# Mutating a helical minibinder against a bacterial peroxiredoxin

The target is a peroxiredoxin from Gammaproteobacteria, a member of a family of enzymes that reduce peroxides. The sequence used here may be one domain of the protein.

Target sequence: MTRVQRGQHIRELKLPNIDGTSFSIEQVQGKRYLLSFFRFASCPFCNLRVHQLIQHFPNFGEEFTVVGVFDASLEELQRSSDKQQSPFPILADEDNIYYRRFAVERSYFGVLKGMVLRFPQLCYSMIVKGNVPLRIGGHVATMPLNILVDERGVIQHVHYGRDEGDHLSLESVKRFALTGAVPELG

The site is largely hydrophobic. A helical stretch of the target presents Tyr108, Val111, Leu112, Met115, Val116, Phe119, Cys123, Met126 and Ile127. Beside it, loops contribute Arg106, Val132, Pro133, Leu134, Ile136, His139, Val140 and Ala141.

Starting binder: DFDIARFFFKFALSVARGDGRGAERRFKRFIRRYFRRNGKNISDKDVDIVFSSMTRIFRALFDEFDEELR

The predicted pose of the binder on its target:
């Protein structure tokens, strides 16, 4: 599968939600959203990012939401009380159906790079926030993928992460949420 | 940081070779030194958390990489 691009439509995405219900992408129809592919459920960087998104969610306005997808079983996701209190969907894709469909990448060098360059944040996540990776059930080399999608379901921006902590900035997410403005193309 | 990158490379090799006690001692010494250079002392419990977590991640990474080479 090749990388997804600006201009493509997201028409179908159905996965179990952490709250036990079935999620379909039609449920967010009419809103702008961030579609965020995370890594395994206990990933320290992913859990920091989810905390950041939850904390800032009230500042994103009523015309925006987040759709988070994890390389995990529903059971693995439900072990986290913080994720269960999320104001936005957190979905289990244990079979990696959408990881393959959206060409989510894997990079062993990306994991090593992130561990070196983001070492203080790694320690902070594990020691201070308690995000300890006691079990690794998914693919450890999976990289993040962040997609900004407009009210019509059209991809406006795609960010393929180059290390395991490489997500779209919260500023870019907030700007898109409030105004529909997309990050600058290089 | 070269020191972090150099140490992680050596630690990764130790994990791949199965050097348990020597690798653990060297890793924990490095972590304590890293925190001290930043004006902080790290508890033994937290050092153990960092060591066990990093080892688990590296082993999972090696297993996944090795599986793809086959």

The binder has 70 residues in three helices. Helices 1 and 2 gather around the target's Phe119, while helix 3 runs the length of the site. Each mutant is made from the best design so far, the parent sequence, and compared with it. All structures and binding effects described here are computational predictions, and none has been measured.

## 1. I31L and I49V

Set against the parent sequence, the I31L/I49V mutant is indistinguishable in predicted binding. On binder helix 2, Leu31 rests against the target's Phe119 as isoleucine does. On helix 3, Val49 is a carbon smaller than isoleucine but still reaches the target's Val132. These conservative changes preserve the same hydrophobic contacts, and neither is carried forward.

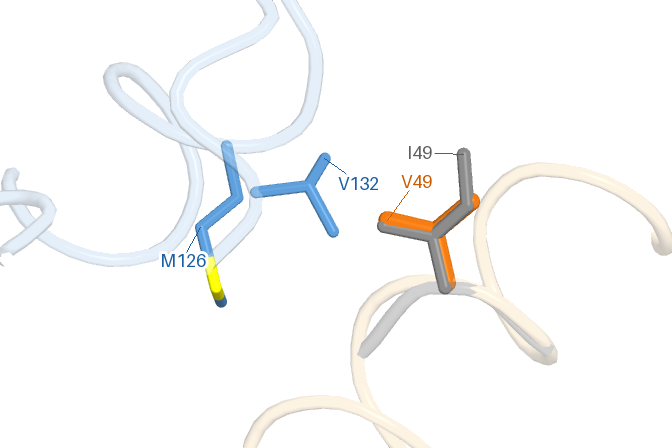
I49V near the target's Met126 and Val132, with the old side chain gray, the new one orange and target residues blue. Here and below, any dashes link polar atoms that lie close in one sampled model; only those that persist from model to model count as bonds in the text.

## 2. E64K

E64K is evaluated for its effect on binding, and the prediction is unfavorable. Glu64, late in binder helix 3, forms a salt bridge with the target's Arg106 and hydrogen bonds to the backbone of Val140 and Ala141. Lysine stays against the target's Tyr108, His139 and Val140 but gives up those polar interactions, and the binder's Glu68 also loses its bridge to Arg106. A positive side chain seems a poor substitute where a carboxylate accepts hydrogen bonds beside an arginine.

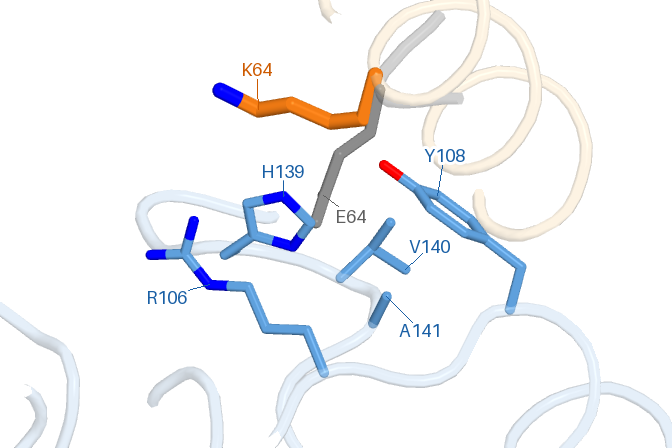
E64K with the target's Arg106, Tyr108, His139, Val140 and Ala141.

## 3. V50W and F58Q

For V50W with F58Q, the prediction is a large setback. In the parent's helix 3, Val50 lies against the target's Met126 and Ile127, and Phe58 covers Leu112 and Met115. The mutant cannot be placed reliably on the target, so there are no new contacts to interpret. Tryptophan may be too bulky, or glutamine too polar for a greasy patch, but the two effects cannot be separated.

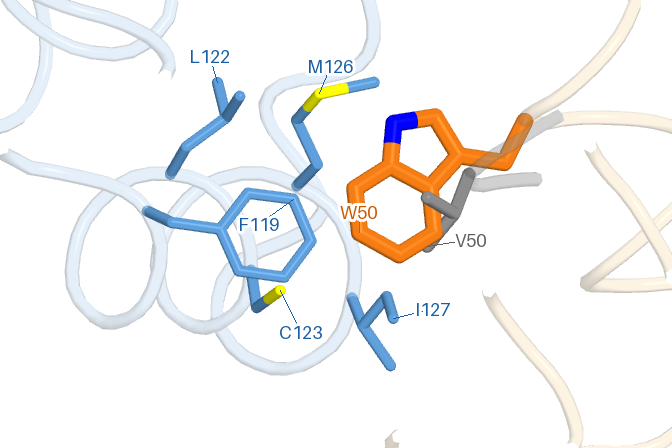
V50W with the target's Phe119, Leu122, Cys123, Met126 and Ile127.

## 4. D1F and L61Q

Relative to the parent sequence, D1F with L61Q is predicted to bind worse. The binder's first residue, in a loop, only grazes the target's Val116 as either aspartate or phenylalanine. Leu61, on helix 3, sits among the target's Tyr108, Val111, Leu112, Val140 and Ala141. Glutamine adds a hydrogen bond to the Tyr108 backbone but loses Leu112 and Ala141. A polar amide in this hydrophobic pocket is the likelier cause, although it is not tested alone.

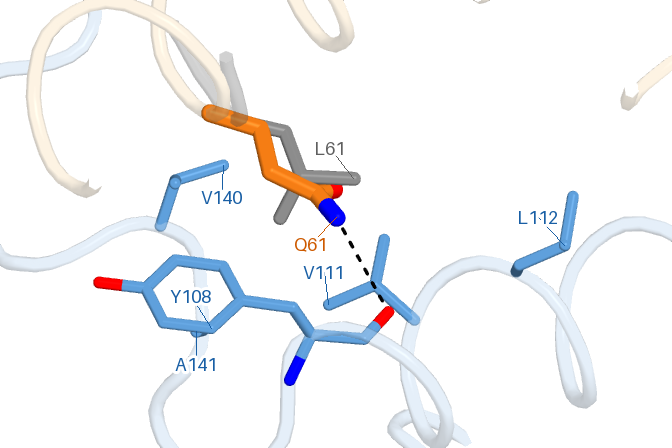
L61Q with the target's Tyr108, Val111, Leu112, Val140 and Ala141.

## 5. L61Y

The L61Y mutant comes out level with the parent sequence in modelled binding. Tyrosine also hydrogen bonds to the backbone of the target's Tyr108 and loses Ala141, but unlike glutamine it keeps Leu112. Nearby, the binder's Glu64 trades its Arg106 salt bridge for a hydrogen bond to Tyr108. The large ring presumably supplies enough nonpolar surface to stand in for leucine. With nothing gained, Leu61 stays.

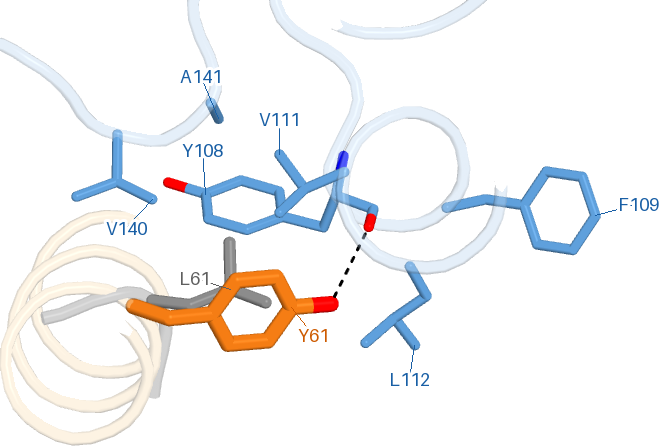
L61Y with the target's Tyr108, Phe109, Val111, Leu112, Val140 and Ala141.

## 6. L61H

When L61H is assessed, the computed effect is strongly unfavorable. Histidine makes the same backbone hydrogen bond to the target's Tyr108 and touches Val111, but leaves Leu112, Val140 and Ala141. The binder's Glu64 also loses its links to Arg106 and Ala141. Glutamine, tyrosine and histidine all make that hydrogen bond yet fare differently, so filling the pocket with nonpolar surface appears to matter more.

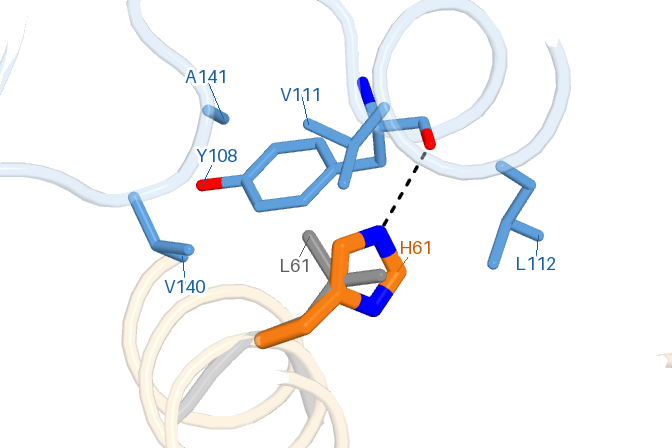
L61H with the target's Tyr108, Val111, Leu112, Val140 and Ala141.

## 7. V50A and F65A

V50A with F65A amounts to a predicted setback. Both mutations cut a side chain on binder helix 3 down to a methyl group. Ala65 still touches the target's Tyr108, whereas Ala50 no longer holds Met126 or Ile127, and the binder's Ser53 also leaves Met126. Other binder residues pick up contacts, evidently without compensating. The emptied space at position 50 is a plausible cause, though this pair cannot establish it.

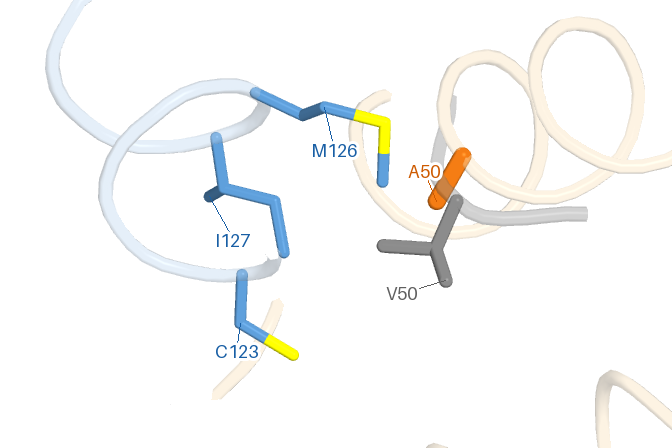
V50A with the target's Cys123, Met126 and Ile127.

## 8. E64L

E64L is expected to bind less well than the parent sequence. Leucine keeps contact with the target's Tyr108 and His139, but cannot form a salt bridge to Arg106 or hydrogen bond to the backbone of Val140 and Ala141. The binder's Glu68 again loses Arg106. Since a neutral side chain also costs binding in the model, the lysine result probably reflects the missing carboxylate and not just repulsion.

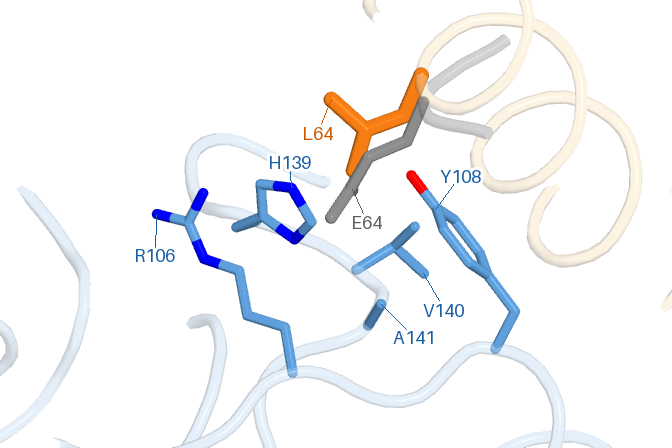
E64L with the target's Arg106, Tyr108, His139, Val140 and Ala141.

## 9. V50L and F58M

Compared with the parent sequence, the V50L/F58M mutant shows superior predicted binding. Leu50 keeps the target's Met126 and Ile127 and extends to Cys123. Met58 stays on Leu112, with less hold on Met115 than the phenyl ring has. Elsewhere in the binder, Phe30 gains the target's Phe119, and Phe35 and Ile49 gain Ile127. Leucine may fill its groove better, and flexible methionine may let the helix settle, but the credit belongs to the pair. Both are carried into the new parent sequence.

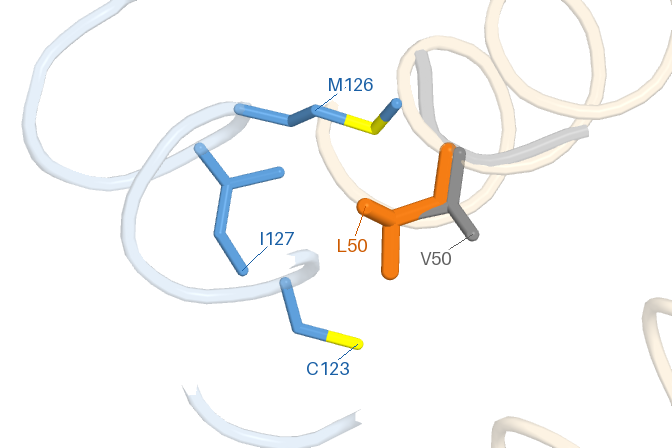
V50L with the target's Cys123, Met126 and Ile127.

## 10. F65A

Evaluated alone, F65A is computed to be neutral. Alanine still touches the target's Tyr108 and no other contacts change, so the ring near the end of binder helix 3 seems to add little. This points toward V50A as the liability in mutant 7, although the parent differs. Phe65 is retained.

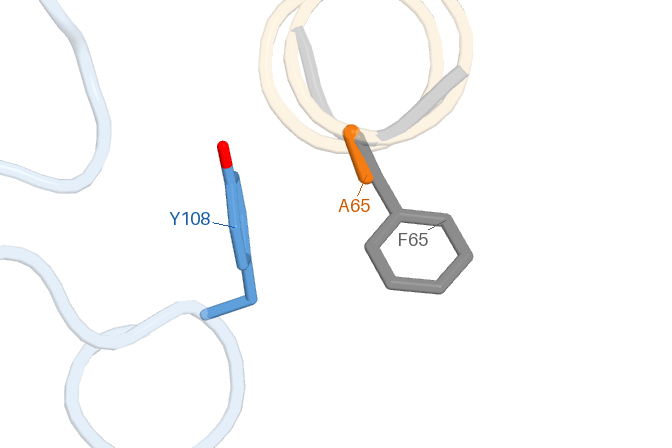
F65A beside the target's Tyr108.

## 11. E64V

The predicted result for E64V is a setback. In this parent, the binder's Glu64 no longer shows the Arg106 salt bridge but still hydrogen bonds to the backbone of the target's Val140 and Ala141. Valine keeps the contacts with Tyr108, His139 and Val140 without those bonds, and the binder's Leu61 loses Ala141. The backbone hydrogen bonds are the loss shared by lysine, leucine and valine, which suggests that they are glutamate's main contribution.

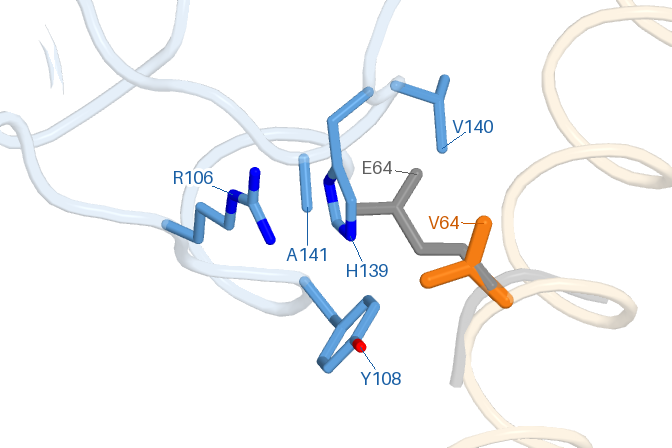
E64V with the target's Arg106, Tyr108, His139, Val140 and Ala141.

## 12. F35I

Relative to the parent sequence, F35I binds worse in the model. Phe35 reaches from binder helix 2 to the target's Cys123 and Ile127. The shorter, β-branched isoleucine makes no lasting contact with the target, and the binder's Met54 also loses Met126. The ring's reach seems necessary to span this gap, so being hydrophobic is not enough.

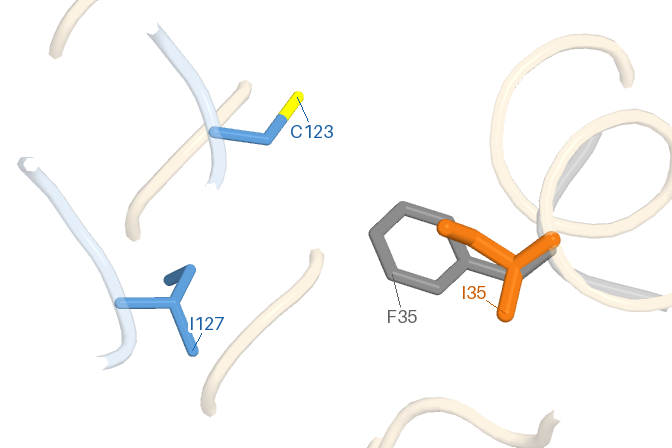
F35I with the target's Cys123 and Ile127.

## 13. F8I

The F8I mutant is predicted to bind better than the parent sequence. On binder helix 1, isoleucine meets the same target residues as phenylalanine: Met115, Val116 and Phe119. The binder's Ala5 regains Val116, lost in mutant 9, and Phe7 now reaches Phe119, while helix 3 gives up some contact with Met115 and Val140. A smaller side chain may let helix 1 sit closer to the target. F8I joins the parent sequence.

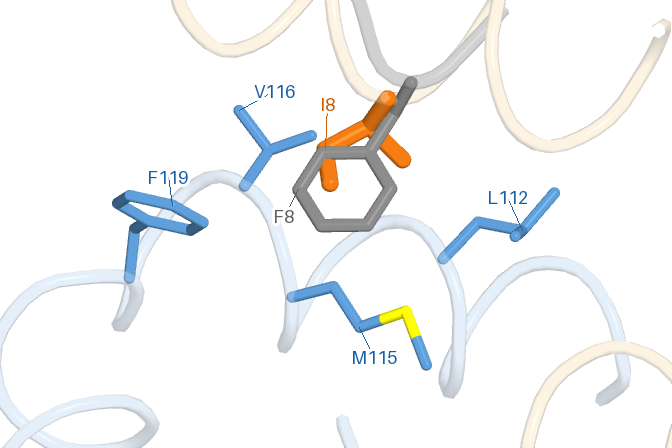
F8I with the target's Leu112, Met115, Val116 and Phe119.

## 14. A5L and D46V

A5L and D46V are assessed together, and the prediction is unfavorable. Leu5 on binder helix 1 still meets the target's Val116, and Val46 near the start of helix 3 still meets Ile127, so the added hydrophobic surface finds no new partner. Along helix 3, Ile49 moves from the target's Ile127 to Val132, Leu50 loses Cys123 and Ser53 loses Met126, while Ala60 and Glu64 gain contact with Val140. The helix may have shifted, but the contacts do not reveal which mutation is responsible.

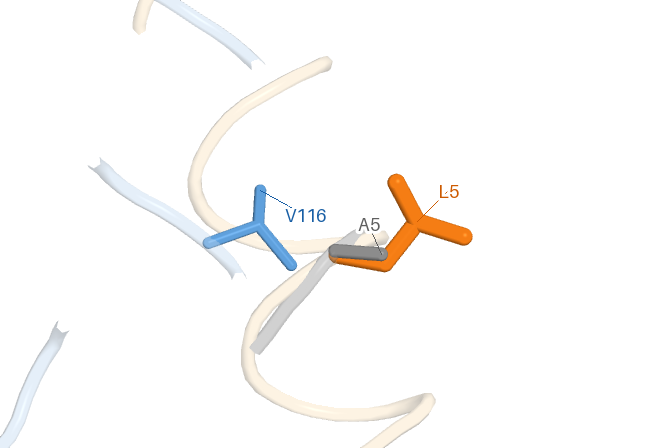
A5L beside the target's Val116.

## 15. I49E and E64V

I49E with E64V comes out as a large predicted setback. On binder helix 3, Glu49 leaves the target's Ile127 and puts a charge against nonpolar Val132. Val64 loses His139 and the hydrogen bond to the Val140 backbone. E64V alone causes a smaller drop in the previous parent, so the misplaced carboxylate at position 49 probably adds to the cost.

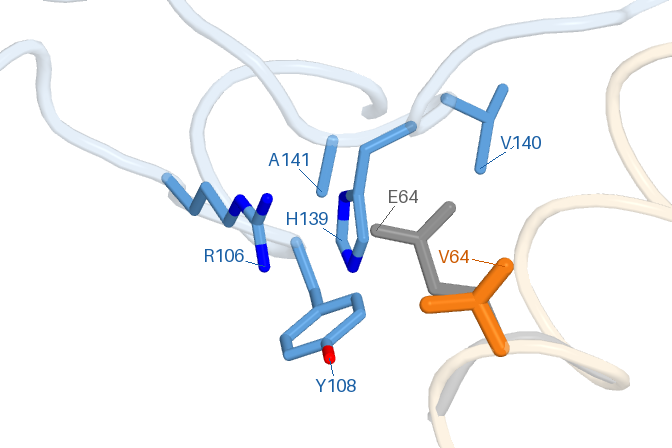
E64V with the target's Arg106, Tyr108, His139, Val140 and Ala141.

## 16. L50W and E68Y

L50W with E68Y is expected to bind far worse than the parent sequence. Trp50 keeps the target's Met126 and Ile127 but exchanges Cys123 for Phe119, which the binder's Met54 then loses. At the end of helix 3, Glu68 has a salt bridge to the target's Arg106 and a hydrogen bond to Tyr108, whereas tyrosine merely brushes Tyr108. Both Trp50 mutants fare very poorly, which suggests crowding, but each carries a second mutation that could be responsible.

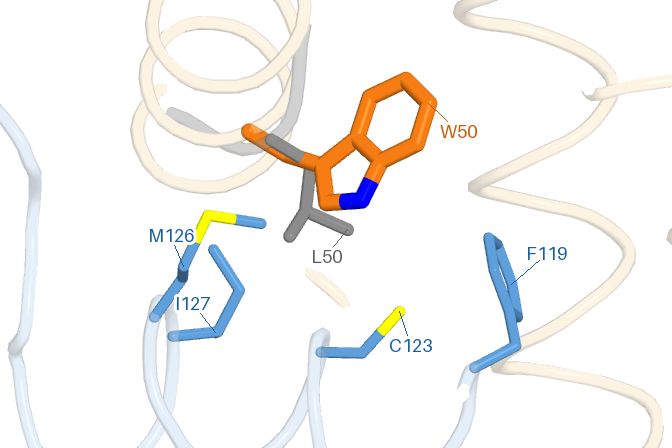
L50W with the target's Phe119, Cys123, Met126 and Ile127.

## The final design and what the target favors

The best design is mutant 13, which carries F8I, V50L and F58M. It is predicted to bind far better than the starting binder, with a confidently modelled interface.

Final binder: DFDIARFIFKFALSVARGDGRGAERRFKRFIRRYFRRNGKNISDKDVDILFSSMTRIMRALFDEFDEELR

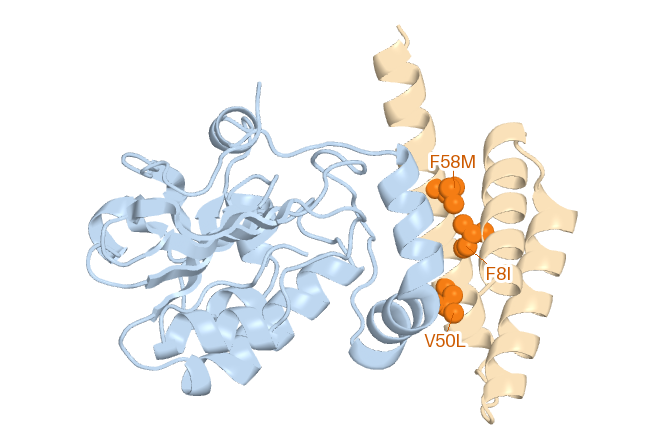
The final complex, with the target pale blue, the binder pale orange and the side chains that differ from the start as orange spheres.

The predictions favor hydrophobic side chains sized to each part of the site. Binder position 8 does better with isoleucine than phenylalanine against the target's Met115, Val116 and Phe119, whereas position 35 favors phenylalanine's reach to Cys123 and Ile127. Leu50 and Met58 are favored as a pair, over the target's Cys123, Met126 and Ile127 and over Leu112 and Met115, respectively. Position 61 suits leucine, or tyrosine, in the pocket between the target's Tyr108 and Val140.

At the polar end of the site, the predictions favor Glu64 for hydrogen bonding to the target's backbone at Val140. The binder's Glu68 is also worth keeping beside Arg106 and Tyr108, though it is never mutated alone. The ring at binder position 65 appears dispensable.

The clearest changes to avoid are histidine at binder position 61, isoleucine at 35, and lysine, leucine or valine at 64. Paired mutations also argue, less directly, against alanine or tryptophan at 50, glutamine at 58 or 61, and glutamate at 49.